The surface that this binder covered was a patch of strands, loops and short helices on a YokE-like PH domain-containing protein from Clostridium. It offered exposed tyrosines, some greasy side chains and a scattering of charges, and a minibinder of 69 residues lay across it with two of its helices.

The target's sequence was: MSNLLNQDDKLESIAALQEFCFACKNNHGAITVNIDILFRKGRKLAFTCSAPIVIGSNSAIYIMWEEAGYTQEQFREIDLYGVYYSEYVKMKYLKTKKILEINSSDSNKIIRIYAKDTNN

The binder began as: MSREQAELLLRRLLRAAKDGSPRAIAAAFAIYKELYDEGFLPFDPEKFKDNIEELVKYLEKKIKKFFRQ

This is the structural model for those sequences.
């Protein structure tokens, strides 16, 4: 059984996702974002790409790797299923940079998601 | 979400259910619930809570229907 977040971490993750969605809203609808994947140790960039996301119920994010042209095999080494939801992963919104950071204790990767038209 | 996105998530769901690790099962039920809430799957996820093998068999059948065009 995987490690569930405690209630405070779950609520913080829900709030972070809501802040990210608010900051990225232009006209509603599907969002294509930049995705930086960092090694947890040292936070060195392992991979970067652009892909659509689906924001679902339970404050979940689904990275649609296939719509960006990637195969499941290409992302298995970096991101097992591209599914991130508040019960299992800690989300934090870095407000100054407008970056949603996703961190799971059972992964050696950290995921940063930000809108394509950011000035960074 | 689009029907095409739902099909992609359904395939991801099947792969996660077959993997069977705790993280994979958690991902599978998250995807299942999303598809259920969107109307793409008819059965409450509780049906499969304690029987992942039944879930896999159901998903394999469901995916075959998606490929019948």
């Amino acid at each position: 059984m995987s490690n569930l977040l405690n209630q405070d971490d779950k609520l913080e993750s829900i709030a972070a996702l809501q802040e990210f969605c608010f900051a990225c809203k232009n006209n509603h609808g599907a969002i294509t974002v930049n995705i930086d994947i960092l090694f947890r140790k040292g936070r060195k960039l392992a991979f970067t790409c652009s892909a659509p996301i689906v924001i679902g119920s339970n404050s979940a994010i689904y990275i649609m790797w296939e719509e960006a042209g990637y195969t499941q095999e290409q992302f298995r080494e970096i991101d097992l299923y591209g599914v991130y939801y508040s019960e299992y992963v800690k989300m934090k919104y870095l407000k100054t940079k407008k970056i949603l950071e996703i961190n799971s204790s059972d992964s050696n990767k950290i995921i940063r998601i930000y809108a394509k038209d950011t000035n960074n | 979400m689009s029907r095409e996105q739902a099909e992609l998530l359904l395939r991801r769901l099947l792969r996660a259910a077959k993997d069977g690790s705790p993280r994979a099962i958690a991902a599978a039920f998250a995807i299942y619930k999303e598809l259920y809430d969107e109307g793409f799957l008819p059965f409450d996820p509780e049906k499969f809570k304690d029987n992942i093998e039944e879930l896999v068999k159901y998903l394999e059948k469901k995916i075959k229907k998606f490929f019948r065009q």

Every structure and outcome here was computed, and none was confirmed by experiment. Each trial altered the baseline, meaning the best design so far, and was compared with it. Throughout, the residues changed belong to the binder, and the partners they touched belong to the target.

The first trial changed Ala16 to Lys, Ala30 to Lys and Ile31 to Asn. Ala16 had rested on Tyr81, Ala30 on Tyr85 with a backbone hydrogen bond to Tyr62, and Ile31 on Tyr62 and Val83. The result was a large predicted loss, with no reliable placement of the binder. Polar groups may have been unwelcome on this water-avoiding surface.

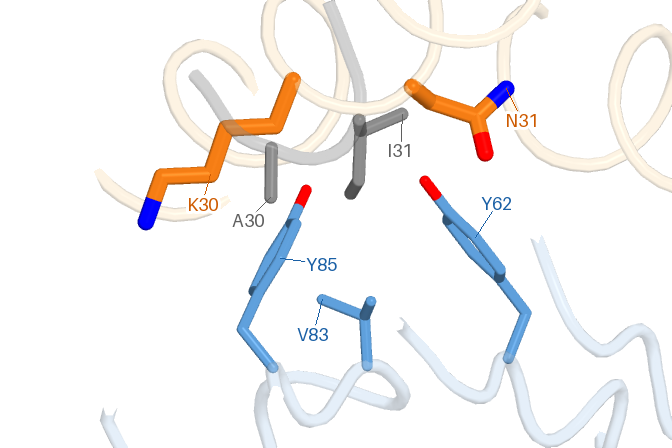
Ala30 to Lys and Ile31 to Asn near Tyr62, Val83 and Tyr85, with old side chains gray, new ones orange and target residues blue. Each close-up shows one of several predicted models, with close polar atoms joined by dashes; the text goes by what most predictions agree on, which may be fewer bonds.

Still from the starting design, the second trial changed Ala16 to Met, Pro22 to Asn and Arg23 to Val. Ala16 had touched Tyr81 and Pro22 the target's Met1, while Arg23 hydrogen-bonded to Ser104 and formed a salt bridge with Asp106. A large predicted loss followed, and the binding arrangement became uncertain. Valine could not have kept that salt bridge, which perhaps contributed.

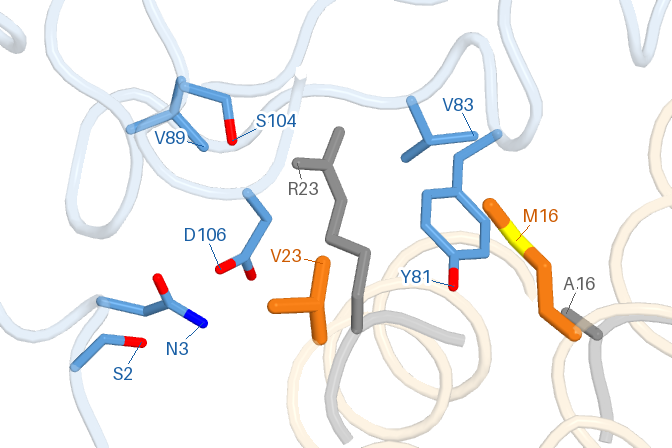
Arg23 to Val and Ala16 to Met, with the target's Tyr81, Ser104 and Asp106.

Next came Leu9 to Glu, Ala26 to Asp and Ala30 to Phe. Leu9 had lain against Tyr62 and Met64, Ala26 against Tyr85 and Tyr88, and Ala30 against Tyr62 and Tyr85. This brought a large predicted loss and no trustworthy complex. Burying two acids would be costly, though the bulky ring could also have interfered.

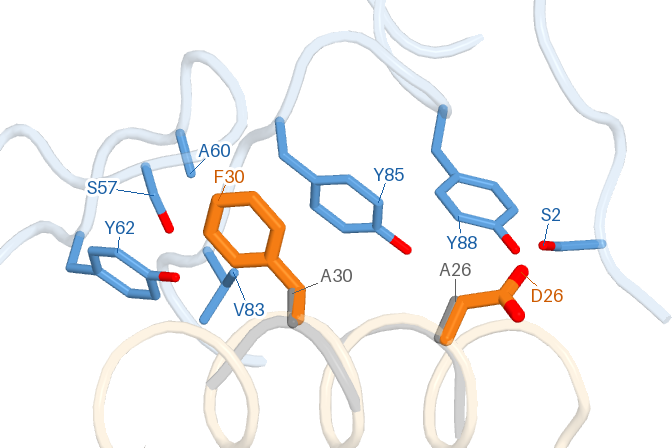
Ala30 to Phe and Ala26 to Asp, overlaid on the baseline pose near Tyr62, Tyr85 and Tyr88.

The fourth trial changed Arg15 to Phe, Arg23 to Lys and Ala30 to Met. Their original partners were Gln72 for Arg15, Ser104 and Asp106 for Arg23, and Tyr62 and Tyr85 for Ala30. The outcome was a predicted gain, and all three changes entered the baseline. Phe15 lay against Arg76 and Tyr81, Lys23 kept the salt bridge to Asp106, and Met30 reached Val83, Tyr85 and Tyr88. Added nonpolar contact probably helped, although no single change could be credited.

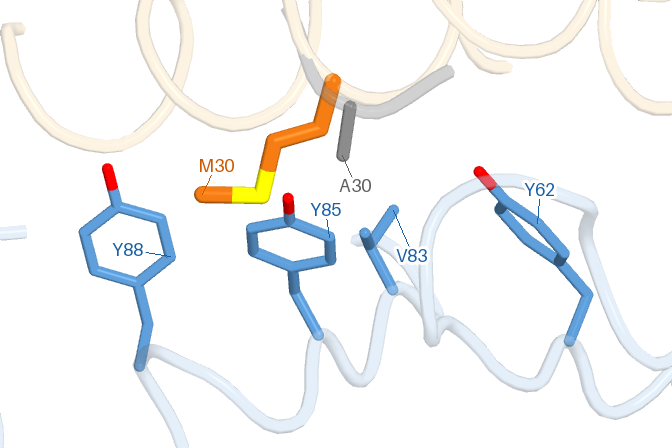
Ala30 to Met, with the target's Tyr62, Val83, Tyr85 and Tyr88.

On that baseline, Leu9 to Pro came with Glu34 to Asp and Asp37 to Gln. Leu9 had covered Tyr62 and Met64, Glu34 had hydrogen-bonded to Ser57 and Asn58, and Asp37 to Asn58. The predicted loss was large, leaving no dependable pose. Proline may have disrupted the first helix, and aspartate may have fallen short of the glutamate's partners.

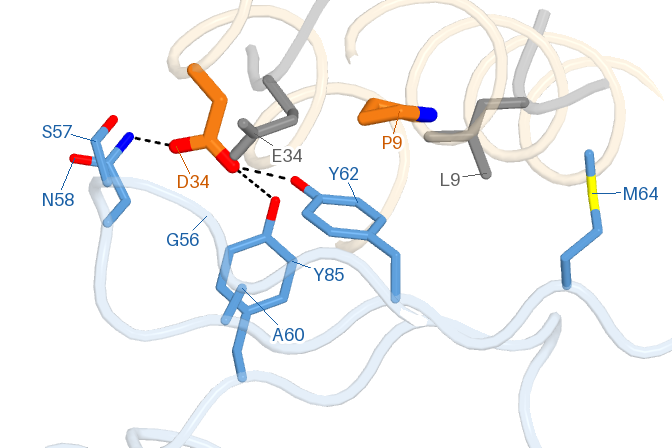
Glu34 to Asp and Leu9 to Pro, with the target's Ser57, Asn58, Tyr62 and Met64.

The sixth trial changed Arg12 to Lys, Phe15 to Tyr and Ala16 to Lys. Arg12 had hydrogen-bonded to the backbone of Ile63 and Gly82, paired with Glu66 and touched Phe75. Phe15 had met Arg76 and Tyr81, and Ala16 Tyr81. Together the changes gave a large predicted loss. Both lysines formed salt bridges with Glu66, but Tyr15 shifted to Glu66 and Gln72, and the binder's Gln5 lost its hold on Met64 and Glu67. The extra charge pairing apparently did not make up for the disturbed packing.

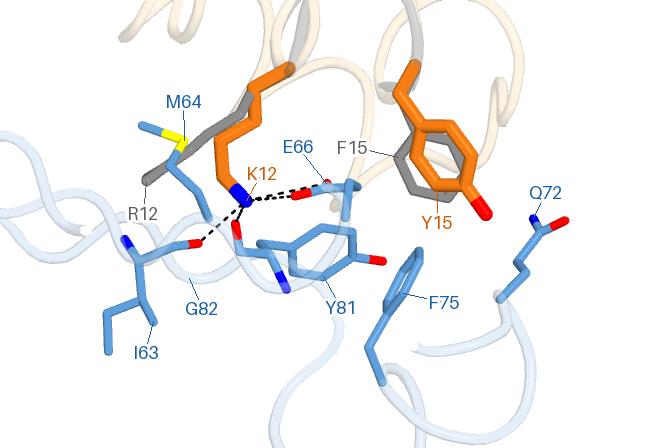
Arg12 to Lys and Phe15 to Tyr, overlaid on the new pose near Ile63, Glu66 and Gln72.

Then came Leu9 to Met, Ala24 to Met and Met30 to Ser. Leu9 had sat on Tyr62 and Met64, Ala24 on Tyr81, and Met30 on Val83, Tyr85 and Tyr88. There was a large predicted loss, and the binder found no clear position. Serine probably surrendered nonpolar contact, while methionine may have crowded position 24.

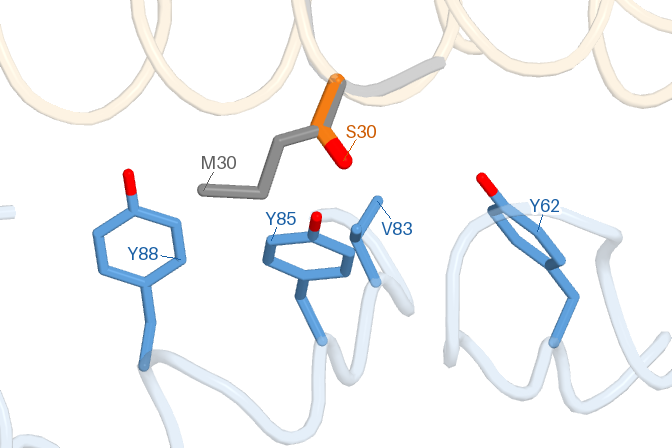
Met30 to Ser, overlaid on the baseline pose near Val83, Tyr85 and Tyr88.

The eighth trial changed Leu8 to Glu, Arg12 to Leu and Phe15 to Glu. Leu8 had touched Met64, Glu66 and Glu67, Arg12 had bonded to Glu66 and the nearby backbone, and Phe15 had met Arg76 and Tyr81. A large predicted loss came with an unresolved binding mode. Adding acids and removing a positive charge beside the target's glutamates plausibly caused repulsion.

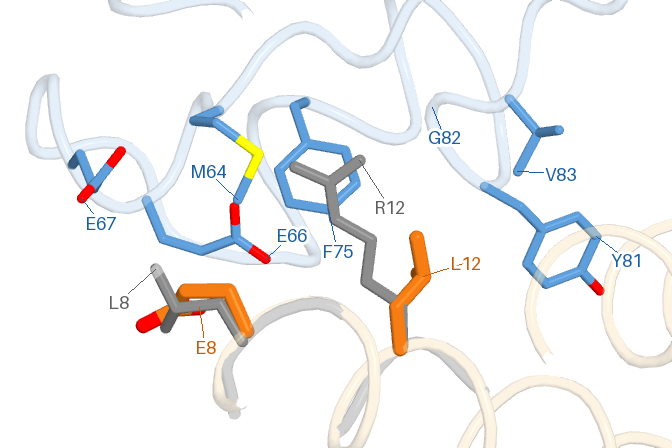
Arg12 to Leu and Leu8 to Glu, overlaid on the baseline pose near Met64, Glu66 and Glu67.

The ninth combined Gln5 to Ala, Lys23 to Arg and Ala24 to Asn. Gln5 had touched Val54 and Met64 and hydrogen-bonded to Glu67, Lys23 had paired with Asp106, and Ala24 had rested on Tyr81. The set produced a large predicted loss. The binder shifted, with Ala5 against Gly29, Arg23 bonding to Asp79, Tyr81 and the Asp106 backbone, and Asn24 only grazing Tyr81. Weaker packing at positions 5 and 24 may have outweighed the new polar bonds.

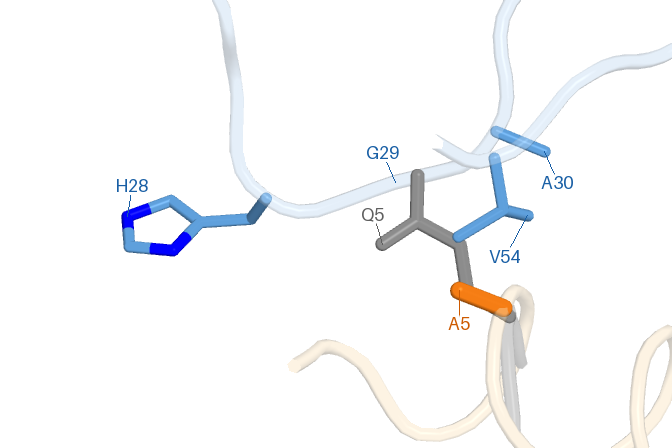
Gln5 to Ala, overlaid on the new pose near the target's Gly29, Ala30 and Val54.

The tenth trial changed Leu9 to Phe, Arg12 to Gln and Phe15 to Val. Leu9 had lain on Tyr62 and Met64, Arg12 had engaged Ile63, Glu66, Phe75 and Gly82, and Phe15 had covered Arg76 and Tyr81. It ended in a large predicted loss without a credible pose. Valine offers less surface than phenylalanine and suits helices poorly, but the cause was not isolated.

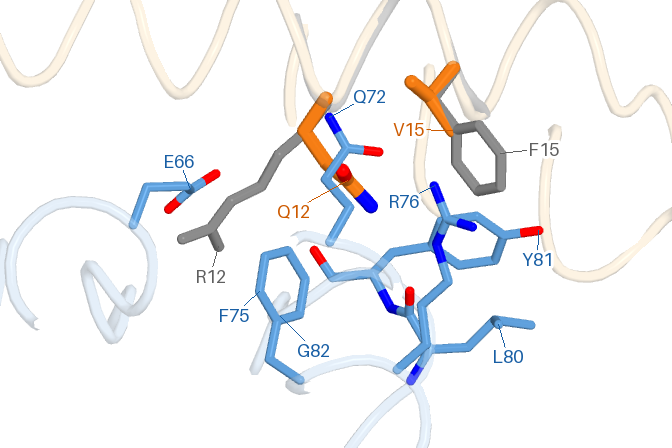
Arg12 to Gln and Phe15 to Val, overlaid on the baseline pose near Glu66, Arg76 and Tyr81.

Leu9 to Met, Arg12 to Ser and Glu34 to Tyr followed. Here Leu9 had contacted Tyr62 and Met64, Arg12 had bonded to Ile63, Glu66 and Gly82, and Glu34 to Ser57 and Asn58. The predicted loss was large, and the docking was indeterminate. Hydrogen bonds on both helices may have been sacrificed at once.

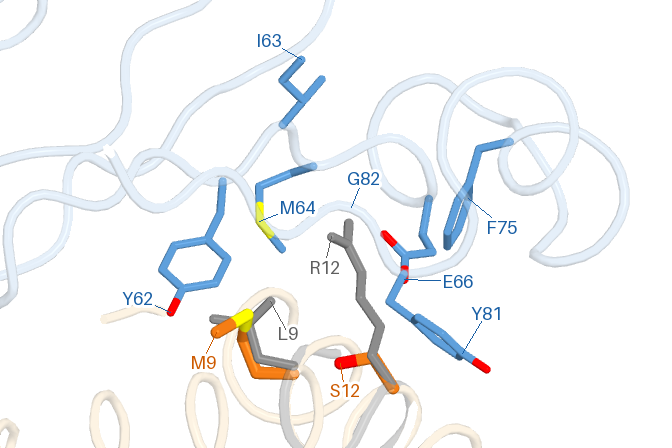
Arg12 to Ser and Leu9 to Met, overlaid on the baseline pose near Tyr62, Met64 and Glu66.

The twelfth trial changed Arg11 to Tyr and Lys23 to Arg. Arg11 had only brushed Gln72, and Lys23 had formed a salt bridge with Asp106. The pair gave a large predicted loss and no reliable complex. The earlier contacts did not explain this, particularly as the starting design had carried Arg23.

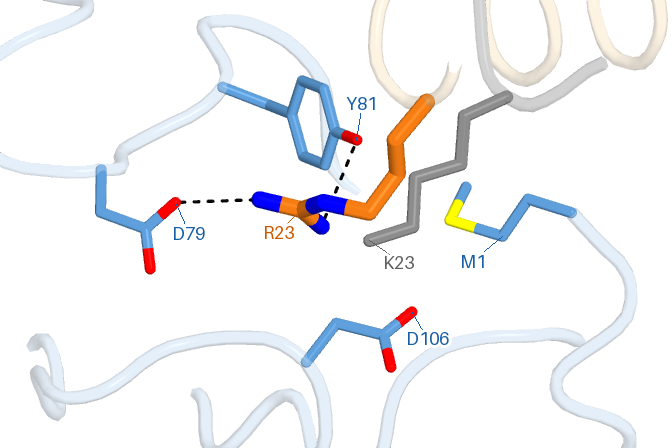
Lys23 to Arg, with the target's Asp79, Tyr81 and Asp106.

Next were Leu8 to Trp and Ala24 to Trp. Leu8 had touched Met64, Glu66 and Glu67, and Ala24 had touched Tyr81. A large predicted loss resulted. Trp8 reached the target's Ala30, Pro52, Val54 and Met64, and Trp24 stayed on Tyr81, but the binder's Met1 and Gln5 lost contacts. The big rings may have displaced the beginning of the first helix.

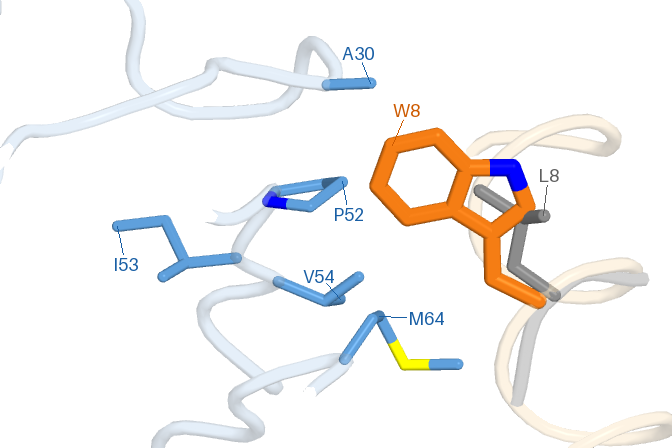
Leu8 to Trp, overlaid on the new pose near Pro52, Val54 and Met64.

The fourteenth trial changed Ala27 to Glu, Met30 to Gln and Glu34 to Gln. Ala27 had rested on Tyr81 and Met30 on Val83, Tyr85 and Tyr88, while Glu34 had bonded to Ser57 and Asn58. This was a large predicted loss, with the binder's placement in doubt. A more polar second helix probably matched the tyrosines poorly.

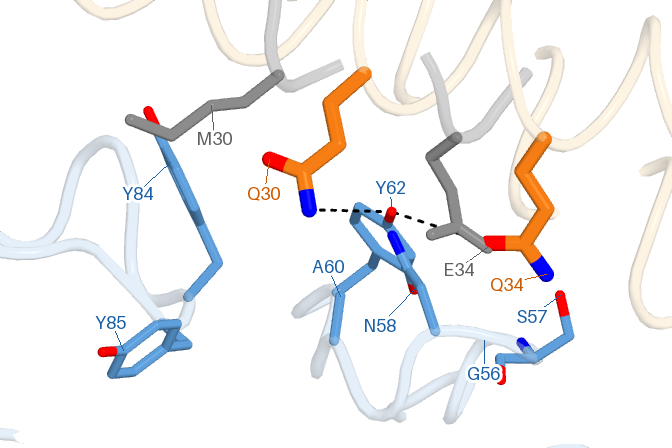
Met30 to Gln and Glu34 to Gln, with the target's Ser57, Tyr62 and Tyr85.

The fifteenth changed Arg12 to Gln, Ala16 to Leu and Ser21 to Arg. Arg12 had engaged Ile63, Glu66, Phe75 and Gly82, Ala16 had touched Tyr81, and Ser21, in the connecting loop, had no consistent partner. A predicted gain made this the new baseline. The binder shifted, and Gln12 lay on Met64 and hydrogen-bonded to the backbone of Trp65 and Glu66. Leu16 covered Phe75 and Tyr81, while Arg21 paired with Asp79 and hydrogen-bonded to Tyr81, despite sitting near the like-charged Arg76. Gln12 had also been part of the tenth trial's loss, so its value probably depended on its neighbors.

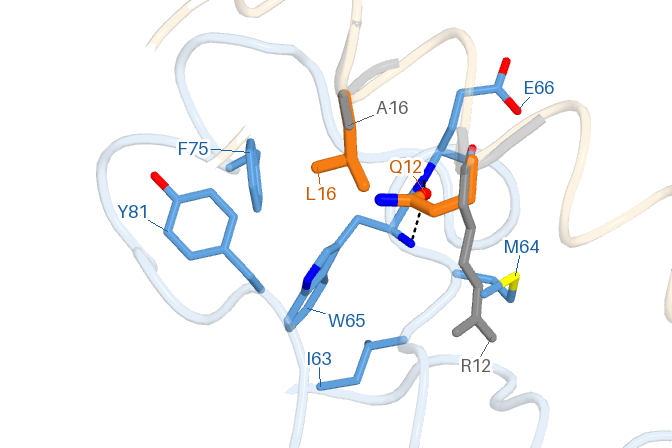
Arg12 to Gln and Ala16 to Leu, overlaid on the new pose near Trp65, Glu66, Phe75 and Tyr81.

From there came Gln5 to Thr, Gln12 to Tyr and Phe15 to Ile. Gln5 now touched Val54, Gln12 held the backbone of Trp65 and Glu66, and Phe15 nestled among Glu66, Tyr70, Thr71, Gln72 and Phe75. The trial returned a large predicted loss. Thr5 added contacts with the target's Gly29 and Ala30, and Tyr12 bonded instead to the backbone of Ile63 and Tyr81. Ile15 retained only Glu66, and the binder's Arg21 lost its salt bridge. Vacating the ring's niche was a likely contributor.

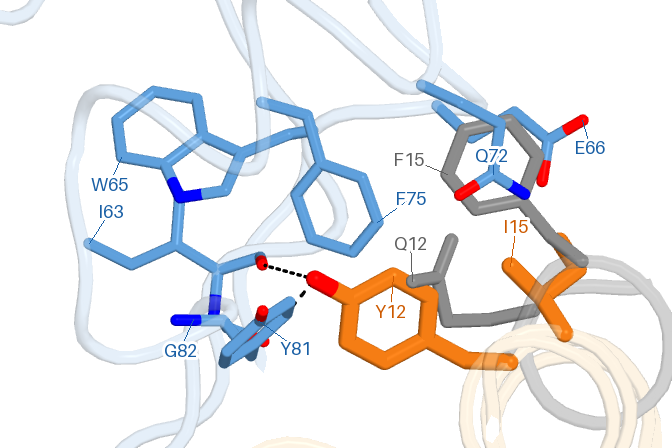
Gln12 to Tyr and Phe15 to Ile, with the target's Ile63, Glu66, Gln72 and Phe75.

The seventeenth trial changed Ser2 to Thr and Ala27 to Phe. Ser2 had made no lasting contact, and Ala27 had touched Tyr81. The result was a predicted gain, and both changes were carried forward. Thr2 still had no regular partner, whereas Phe27 lay among Tyr62, Tyr81, Gly82 and Tyr84. Aromatic packing seemed the likelier reason, though the ring was never tested alone.

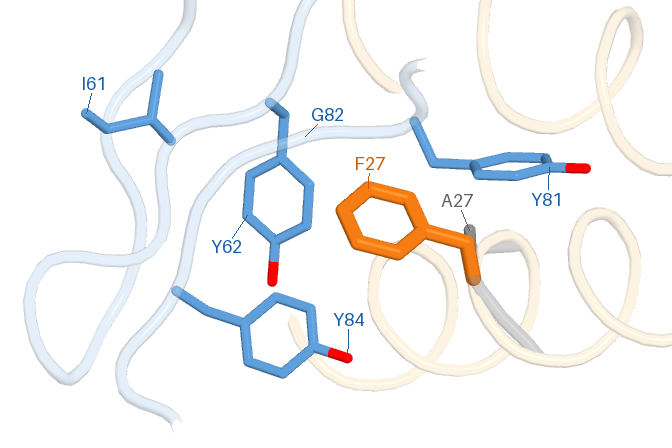
Ala27 to Phe, with the target's Tyr62, Tyr81, Gly82 and Tyr84.

The eighteenth changed Glu4 to Lys, Leu8 to Phe and Arg21 to Ile. Glu4 had skimmed Gly29, Leu8 had lain on Val54, Met64 and Glu67, and Arg21 had touched Arg76 and bonded to Asp79 and Tyr81. The predicted loss was large. Lys4 found no stable partner, Phe8 kept the leucine's partners, and Ile21 hardly reached Arg76 and Tyr81. The binder's Lys23 took over the pairing with Asp79, but its Asp19 lost contacts with Phe75 and Arg76, suggesting a loosened loop.

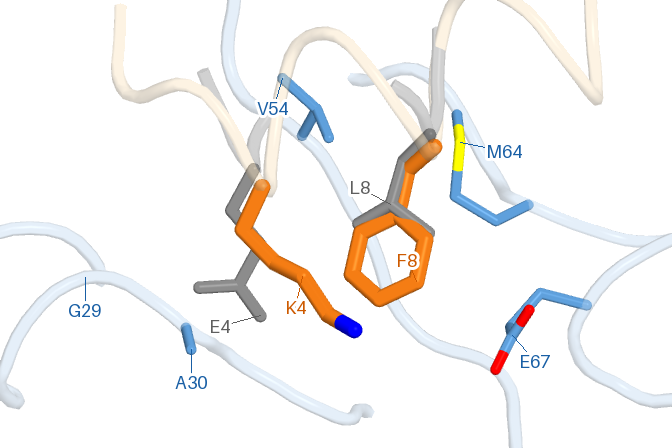
Leu8 to Phe and Glu4 to Lys, with the target's Gly29, Val54, Met64 and Glu67.

The best design was therefore that of the seventeenth trial, a large predicted gain over the start with a confidently modelled interface: MTREQAELLLRQLLFLAKDGRPKAIAFAFMIYKELYDEGFLPFDPEKFKDNIEELVKYLEKKIKKFFRQ

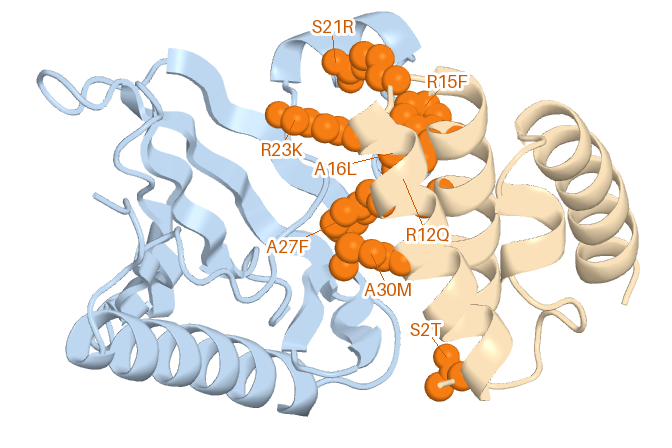
The whole final complex, with the target pale blue, the binder pale orange and side chains that differ from the start as orange spheres.

Taken together, the predictions favored nonpolar packing held in register by polar bonds, although changes always came in groups and individual roles remained inferences. On the binder's first helix, they favored leucines at 8 and 9 over Val54 and Met64, phenylalanine at 15 beside Gln72 and Phe75, and leucine at 16 against Phe75 and Tyr81. On the second, they favored a small Ala24 on Tyr81, an aromatic Phe27 among Tyr62, Tyr81 and Tyr84, and nonpolar Met30 and Ile31 over Tyr62. The polar anchors were Gln12 to the backbone of Trp65 and Glu66, Arg11 to Glu66, Asp19 to Arg76, Arg21 to Asp79 and Tyr81, and Glu34 to Ser57 and Tyr62.

The predictions disfavored designs that put charged or polar groups on the nonpolar faces, acids near Glu66 and Glu67, proline in the first helix or bulky rings at 8 and 24. They also went against every design that replaced Leu9, Phe15 or Glu34.